Editing a minibinder against a putative pre-16S rRNA nuclease

The binder covers a surface made of strands, neighbouring loops and part of a helix, where aromatic and aliphatic side chains lie among threonines and charged residues. This surface belongs to a putative pre-16S rRNA nuclease from Pseudomonadota, whose sequence here may be a single domain. Every structure and every effect on binding described below is computed, not measured.

Target sequence: MPDNDQATPRTLLAFDFGLRRVGVAVGFPQTGTATPLQTIAWQSYDELWSRIAPLIQEWRPQRLLVGMPNLHSGEKHDLEKPIRRFAAQLEKRFDIATEFVDESYSSRDAEARLREIRRSGRKKKIDKTEIDRLAAALLIEQWMESRPPVSG

Starting binder, a helical design of 90 residues: ELRRLLAIQEEALQSDDPEELREAYQHSKAVYYGYLKDALPPDLEAQRDRFLQRVREVARSAPDGPGAAAQRKAAIREMVELLRAYLAQQ

The predicted pose of the binder on its target:
Amino acid sequence: MPDNDQATPRTLLAFDFGLRRVGVAVGFPQTGTATPLQTIAWQSYDELWSRIAPLIQEWRPQRLLVGMPNLHSGEKHDLEKPIRRFAAQLEKRFDIATEFVDESYSSRDAEARLREIRRSGRKKKIDKTEIDRLAAALLIEQWMESRPPVSG
Amino acid sequence: ELRRLLAIQEEALQSDDPEELREAYQHSKAVYYGYLKDALPPDLEAQRDRFLQRVREVARSAPDGPGAAAQRKAAIREMVELLRAYLAQQ
């Protein structure tokens, strides 16, 4: 029965990678939901991997998503090389298929969504770690909207 | 947002499908770690502890054993109660 590789993953983790912080979210494509989880502040890659490994074990995702600025436009971005390194290491270390998602607008959209939530009176202040993890959740939403069924 | 996630959990409690319960259980953990862990007032700590105890029981069990669906359902039920109590205070 070789067709399980074509199935939509049941659980995703997404990473909004930055040189100082990584936003993390979990997604469940069958219900179309994405939930911000946490933001990892880090100073060394060894620290970063030690913080990601428990998330992989806890959530057992079948697919990993990494935001890539300017993915479709092709413009160069200062973070392109660090992001490609991060994604390659994710796949190598955890043996989970890893994909890029265009994040050119996801942080702006995350900030706008948080400002709207603050206008409703639910929370008083926005901090940068909230933006990071919501941006990771928006990557999942974008992935779910932009991925029609694809036959190889 | 949280009310939509509550409705997903409540619907899953009506199912006996192990795959639906497995996914809803993951949702319950995501609700806790993503929204509730740092937001719960002290008077909900006992309910939090009950949910987390159910999570530990699921983690110790064989994932495909005959009691696994019931254990996941118990964790989901505790999350529904915790989330209802949290939302009532909002």
């Amino acid at each position: 029965m070789p067709d399980n590789d074509q199935a939509t993953p049941r659980t995703l983790l997404a990473f909004d990678f930055g040189l100082r912080r990584v936003g993390v979210a979990v997604g469940f494509p069958q219900t179309g939901t994405a939930t911000p989880l946490q933001t990892i502040a880090w100073q060394s890659y060894d620290e970063l991997w030690s913080r990601i490994a428990p998330l992989i074990q806890e959530w057992r995702p079948q697919r990993l998503l990494v935001g890539m600025p300017n993915l479709h436009s092709g413009e160069k971005h200062d973070l392109e090389k660090p992001i490609r390194r991060f994604a390659a290491q994710l796949e190598k270390r955890f043996d989970i298929a890893t994909e890029f998602v265009d994040e050119s607008y996801s942080s702006r959209d995350a900030e706008a969504r948080l400002r709207e939530i603050r206008r409703s009176g639910r929370k008083k202040k926005i901090d940068k770690t909230e933006i990071d993890r919501l941006a990771a959740a928006l990557l999942i939403e974008q992935w779910m909207e932009s991925r029609p069924p694809v036959s190889g | 947002e949280l009310r939509r996630l509550l409705a997903i959990q409540e619907e899953a409690l009506q199912s006996d499908d192990p795959e639906e319960l497995r996914e809803a259980y993951q949702h319950s953990k995501a609700v806790y770690y993503g929204y509730l862990k740092d937001a719960l007032p002290p008077d909900l700590e006992a309910q939090r502890d009950r949910f987390l105890q159910r999570v530990r029981e699921v983690a110790r069990s064989a994932p495909d054993g005959p009691g696994a669906a019931a254990q996941r359902k118990a964790a989901i039920r505790e999350m529904v109660e915790l989330l209802r109590a949290y939302l009532a205070q909002q």

All edits are in the binder. Each step is made on the best design so far and compared with it.

1. What does p.Ala30Lys, in helix 2, do? Predicted affinity falls sharply. The binder's Ala30 rests against target Phe28, Thr35 and Trp59, and with lysine no reliable pose emerges. A long, charged side chain probably cannot fit where a methyl group meets these largely nonpolar neighbours. The edit is dropped.

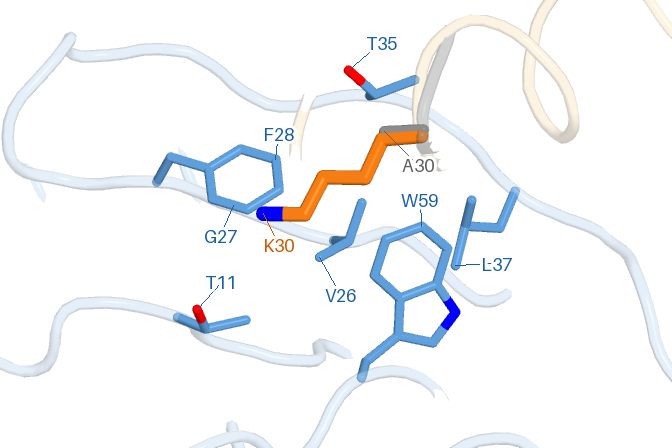
Close-up of p.Ala30Lys laid onto the earlier design's pose near target Phe28, Thr35 and Trp59, with the old side chain gray, the new one orange and target residues blue. Only one of the repeated predictions is pictured each time, with dashes for its possible hydrogen bonds; only those that persist from model to model count as bonds in the text.

2. How does the helix 2 pair p.His27Gln + p.Lys29Phe fare? It brings a large fall in predicted affinity. The binder's His27 touches target Phe28, Thr31 and Thr33 and hydrogen-bonds to Thr31, while its Lys29 lies against target Trp59 and forms a salt bridge with Glu58. Phenylalanine cannot make that bridge, and glutamine lacks histidine's ring. The variant's placement is uncertain and either edit could be responsible. Neither is kept.

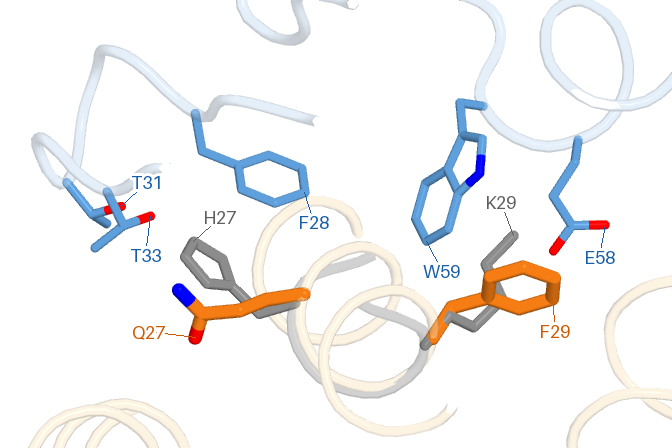
The edits p.His27Gln + p.Lys29Phe laid onto the earlier design's pose, with target Phe28, Thr31, Thr33, Glu58 and Trp59.

3. What follows from p.Ala30Trp? Predicted affinity falls steeply, and the binder has no dependable pose. Tryptophan might seem a good partner for target Phe28 and Trp59, but its double ring is far larger than alanine's methyl. Since an uncharged replacement also fares badly, space is the likely limit. Alanine stays.

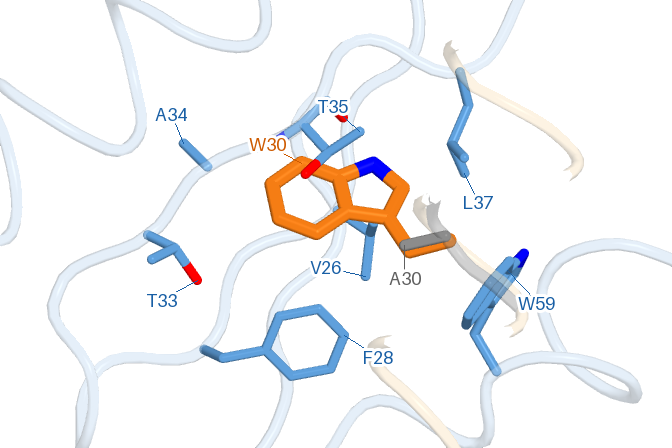
The edit p.Ala30Trp laid onto the earlier design's pose, among target Val26, Phe28, Thr35 and Trp59.

4. And what of p.Ala30Gly? Predicted affinity falls, though less than with lysine or tryptophan. The pose is again uncertain. Glycine removes the methyl that meets target Phe28, Thr35 and Trp59, and it tends to loosen helices, so alanine may supply both packing and rigidity. The edit is discarded.

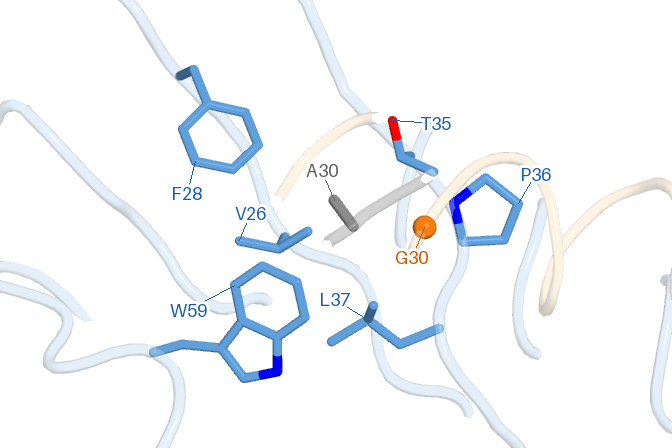
Close-up of p.Ala30Gly with target Phe28, Thr35 and Trp59.

5. What happens with p.Gln26Arg, in helix 2? The fall in predicted affinity is large. The binder's Gln26 lies against target Phe28 and Trp59 and hydrogen-bonds to the Trp59 backbone. The arginine variant cannot be placed with confidence; perhaps its longer, charged side chain cannot combine that close fit with the backbone bond. Glutamine remains.

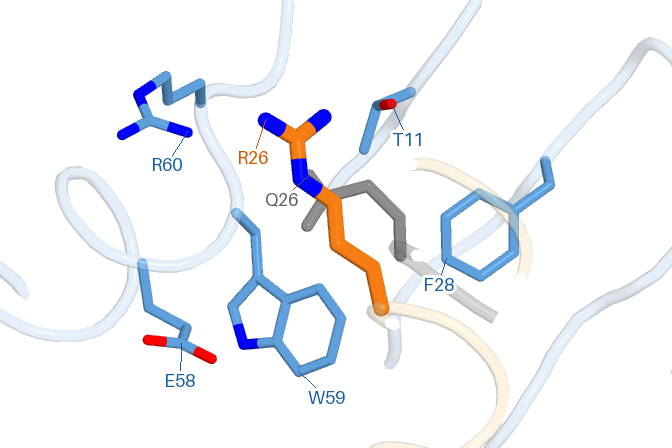
Close-up of p.Gln26Arg with target Phe28, Glu58, Trp59 and Arg60.

6. Where does p.Gly34Tyr, in helix 2, leave the design? Predicted affinity falls a long way. The binder's Gly34 only grazes target Thr35 and Pro36, and tyrosine leaves no trustworthy pose. Light contact need not mean spare room: a ring here may hold the helix off the target. Glycine is retained.

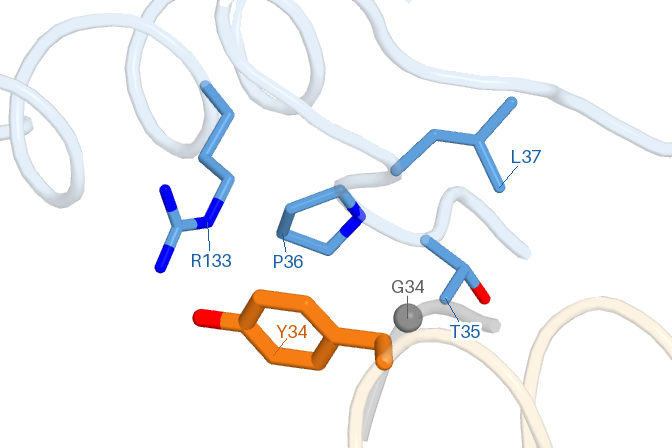
Close-up of p.Gly34Tyr with target Thr35, Pro36 and Leu37.

7. What is the effect of p.Val31Thr, in helix 2? Predicted affinity rises. Neither valine nor the similarly shaped but polar threonine makes lasting contact with the target. Elsewhere, the binder's Arg4 comes to rest on target Thr33, and its His27 trades packing on that residue for a hydrogen bond. The effect may be indirect, as the edited residue's contacts do not explain it. The edit is carried forward.

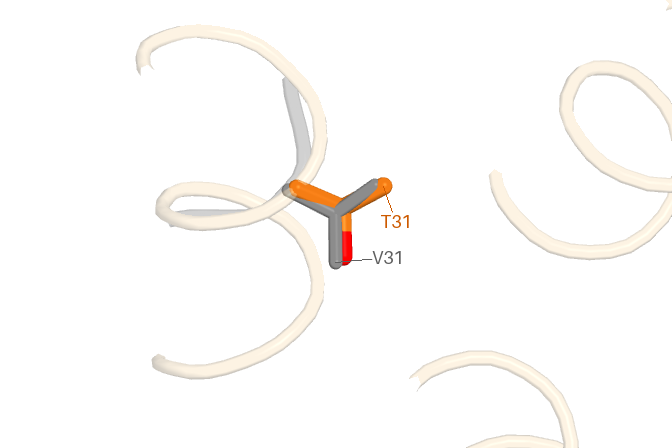
Close-up of p.Val31Thr, with no target residue near enough to be drawn.

8. How does p.His27Asp compare? Predicted affinity falls heavily. The binder's His27 now lies against target Phe28 and Thr31 and hydrogen-bonds to both Thr31 and Thr33. With aspartate, the model finds no convincing pose. A short, negative side chain is probably a poor substitute for a ring that can both pack and bond. Histidine stays.

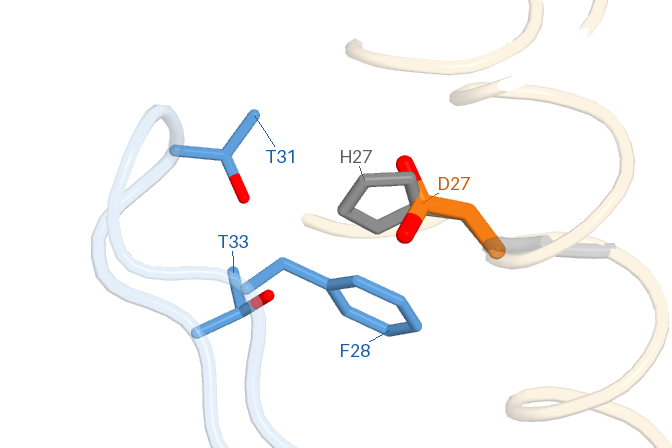
The edit p.His27Asp laid onto the earlier design's pose, beside target Phe28, Thr31 and Thr33.

9. What comes of p.Ile8Ser + p.Tyr33Ile, in helices 1 and 2? Together they make predicted affinity fall sharply. The binder's Ile8 rests on target Thr31, which the smaller serine hardly reaches. Its Tyr33 only brushes target Leu37, Glu58 and Trp59, whereas isoleucine settles on Leu37. Among other shifts, binder Gln26 loses its Phe28 contact and its backbone bond, and binder Arg22 approaches the like-charged target Arg60. This step cannot separate the two edits, and the pair is dropped.

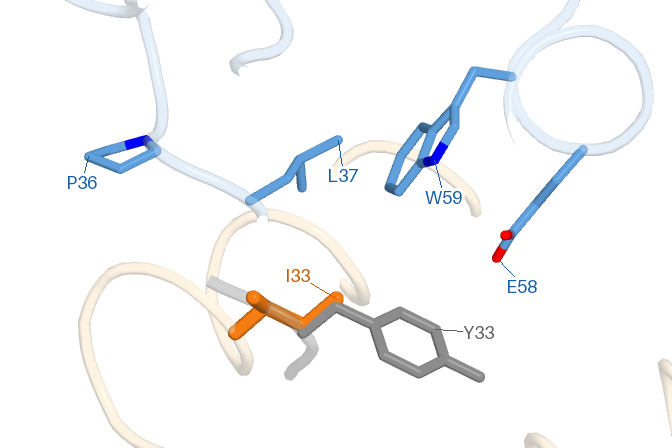
Close-up of p.Tyr33Ile with target Pro36, Leu37, Glu58 and Trp59.

10. What do p.Leu5Arg + p.Tyr25Val, in helices 1 and 2, produce? The result is a rise in predicted affinity. The binder's Leu5 scarcely meets target Thr35, but arginine hydrogen-bonds to it and to the Ala34 backbone, a natural use of a long donor beside a strand. Binder position 25 has no persistent contact before or after. Meanwhile binder Gln26 moves its backbone bond from target Trp59 to Glu58, binder His27 loses its bond to target Thr31, and binder Arg4 stops packing on target Thr33. The new bonds are a plausible cause, but neither edit is tested alone. Both are carried forward.

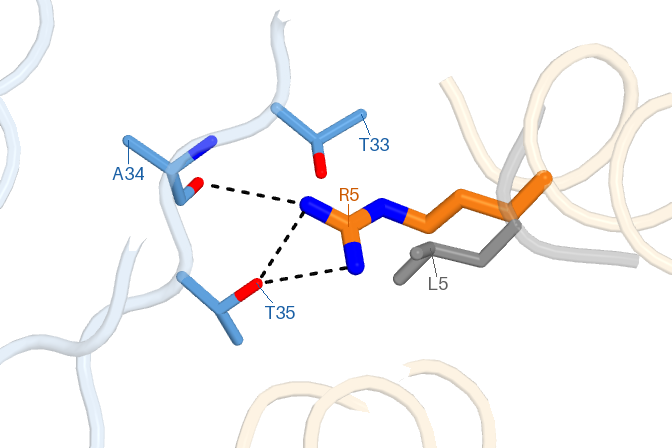
Close-up of p.Leu5Arg with target Thr33, Ala34 and Thr35.

11. What about p.Arg4Leu + p.Glu23Gly, in helices 1 and 2? Predicted affinity falls markedly. The binder's Arg4 hydrogen-bonds to the backbone of target Thr31 and Gly32, and its Glu23 forms a salt bridge with target Arg10 while touching Phe28 and Gln30. Neither replacement has a polar side chain, and neither holds a contact. Binder Gln26 also loses its bond to target Glu58. Any of these losses could contribute, and both edits are rejected.

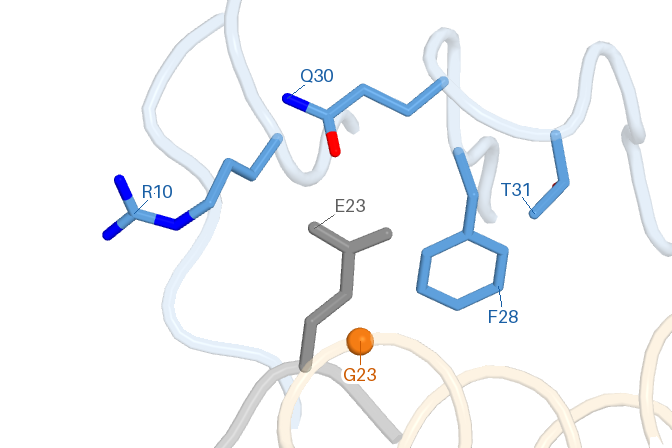
Close-up of p.Glu23Gly with target Arg10, Phe28, Gln30 and Thr31.

12. What does p.Tyr33Ile do alone? Predicted affinity rises. Where the binder's tyrosine makes only glancing contact, isoleucine sits against target Leu37 and Trp59, and its compact, branched shape probably fits this nonpolar patch better. That points to p.Ile8Ser as the trouble in step 9, although the surrounding design has since changed. The edit is carried forward.

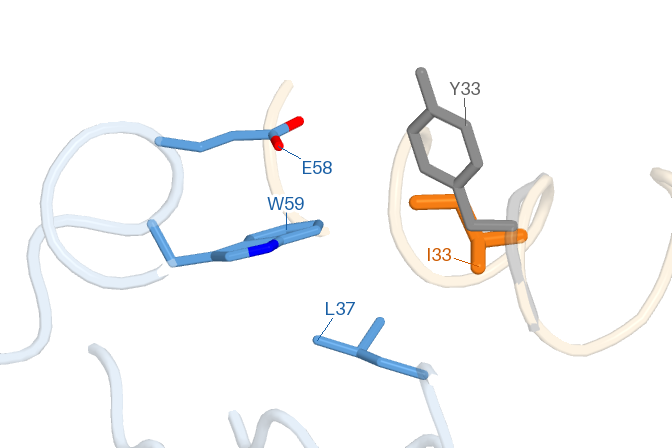
Close-up of p.Tyr33Ile with target Leu37, Glu58 and Trp59.

13. How does p.Ala30Arg turn out? There is a steep fall in predicted affinity, and no pose can be trusted. Like lysine and tryptophan, arginine seems too large for the space that alanine fills among target Phe28, Thr35 and Trp59. Alanine is kept.

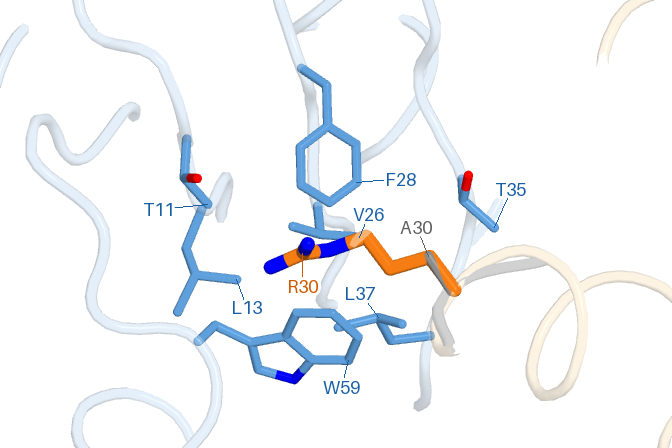
The edit p.Ala30Arg laid onto the earlier design's pose, among target Val26, Phe28, Thr35 and Trp59.

14. What results from p.Arg5Ala + p.Gln26Val? Predicted affinity falls far. Alanine gives up the bonds from binder Arg5 to target Ala34 and Thr35. Valine preserves the packing of binder Gln26 on target Phe28 and Trp59 but cannot reproduce its bond to the Glu58 backbone. Some neighbouring contacts shift too. The lost hydrogen bonds probably matter, though the cost cannot be divided between the edits. Neither is kept.

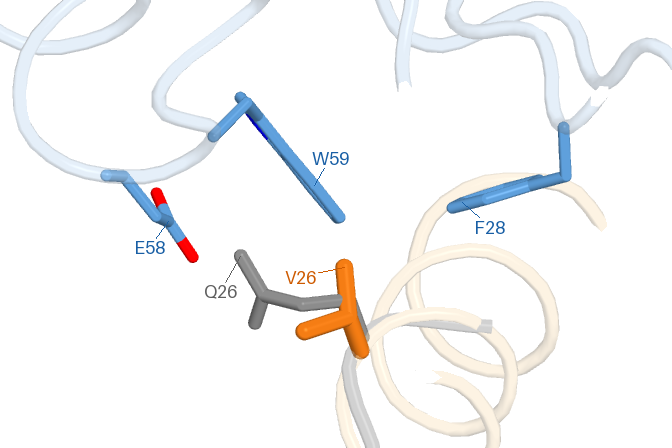
Close-up of p.Gln26Val with target Phe28, Glu58 and Trp59.

15. What is the outcome of p.Tyr35Phe, in helix 2? Predicted affinity is essentially unchanged. Either ring on the binder lies against target Thr35, suggesting that the tyrosine hydroxyl adds little. Binder His27 loses its packing on target Thr33 without evident cost. The best design so far keeps tyrosine.

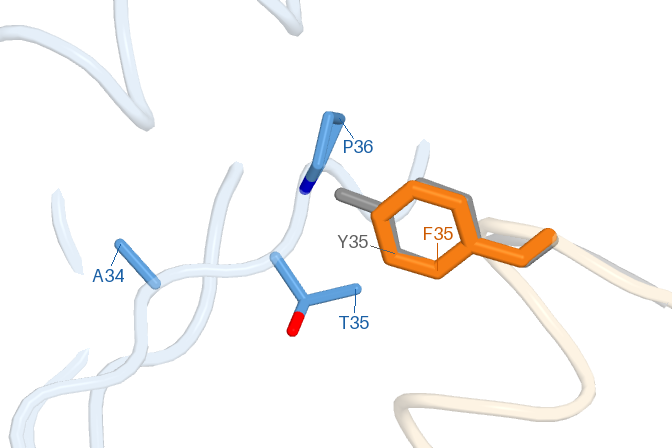
Close-up of p.Tyr35Phe with target Ala34, Thr35 and Pro36.

16. How do p.Ile33Arg + p.Asp49Arg, in helices 2 and 3, fare? Predicted affinity holds about level. At binder position 33, packing on target Leu37 and Trp59 gives way to a salt bridge with Glu58, while position 49 has no regular target contact in either form. The bridge may offset the lost packing, though the second edit leaves this uncertain. The pair is not adopted.

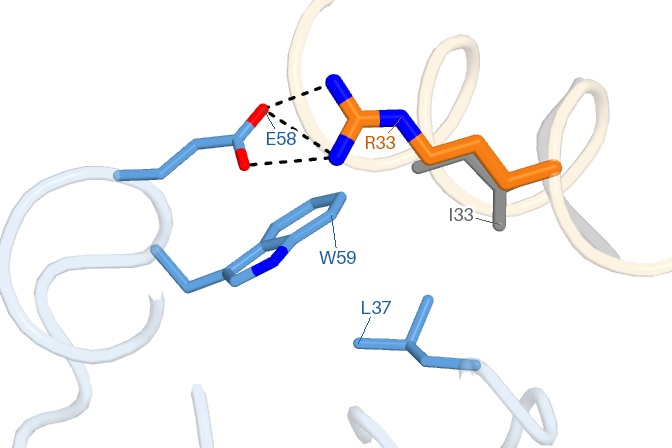
Close-up of p.Ile33Arg with target Leu37, Glu58 and Trp59.

17. What does p.Glu23Ala do? It makes predicted affinity fall. The binder's Glu23 pairs with target Arg10 and rests on Phe28; alanine loses the salt bridge and only skims the ring. Both charge and reach probably help here, which is consistent with step 11. Glutamate stays.

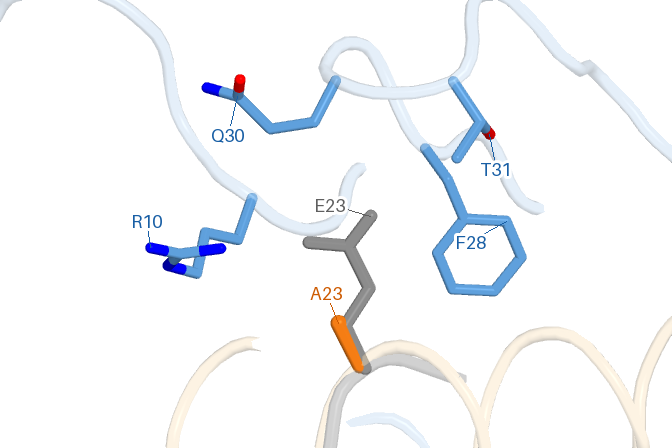
Close-up of p.Glu23Ala with target Arg10, Phe28, Gln30 and Thr31.

The best design overall comes from step 12 and carries p.Leu5Arg + p.Tyr25Val + p.Val31Thr + p.Tyr33Ile. Its predicted affinity is far above that of the start, and its interface is modelled with confidence.

Final binder: ELRRRLAIQEEALQSDDPEELREAVQHSKATYIGYLKDALPPDLEAQRDRFLQRVREVARSAPDGPGAAAQRKAAIREMVELLRAYLAQQ

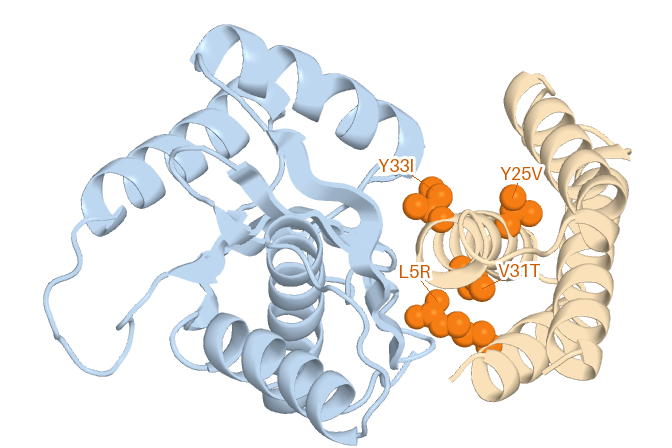
The whole final complex, with the target pale blue, the binder pale orange and the side chains that differ from the start as orange spheres.

The predictions favor a binder whose helix 2 fits closely over target Phe28, Thr35 and Trp59. At the centre they favor alanine at binder position 30, over both glycine and large side chains, and glycine over tyrosine at 34. Around these, they favor side chains that both pack and hydrogen-bond, as binder Gln26 and His27 do. Isoleucine at binder position 33 suits target Leu37 and Trp59, though arginine may serve there, and either tyrosine or phenylalanine suits binder position 35.

At the edges, the favored design matches charges, with binder Glu19 and Glu23 facing target Arg10 and binder Lys29 facing target Glu58. From helix 1, Arg4 and Arg5 bond to the target's backbone and Ile8 covers target Thr31. Of these edge residues, only Glu23 is tested alone. The design also keeps its own Thr31 and Val25, whose roles the contacts leave unexplained. The predictions argue against bulk at binder positions 30 and 34, arginine at 26, aspartate at 27, and removing the polar groups that anchor the edges.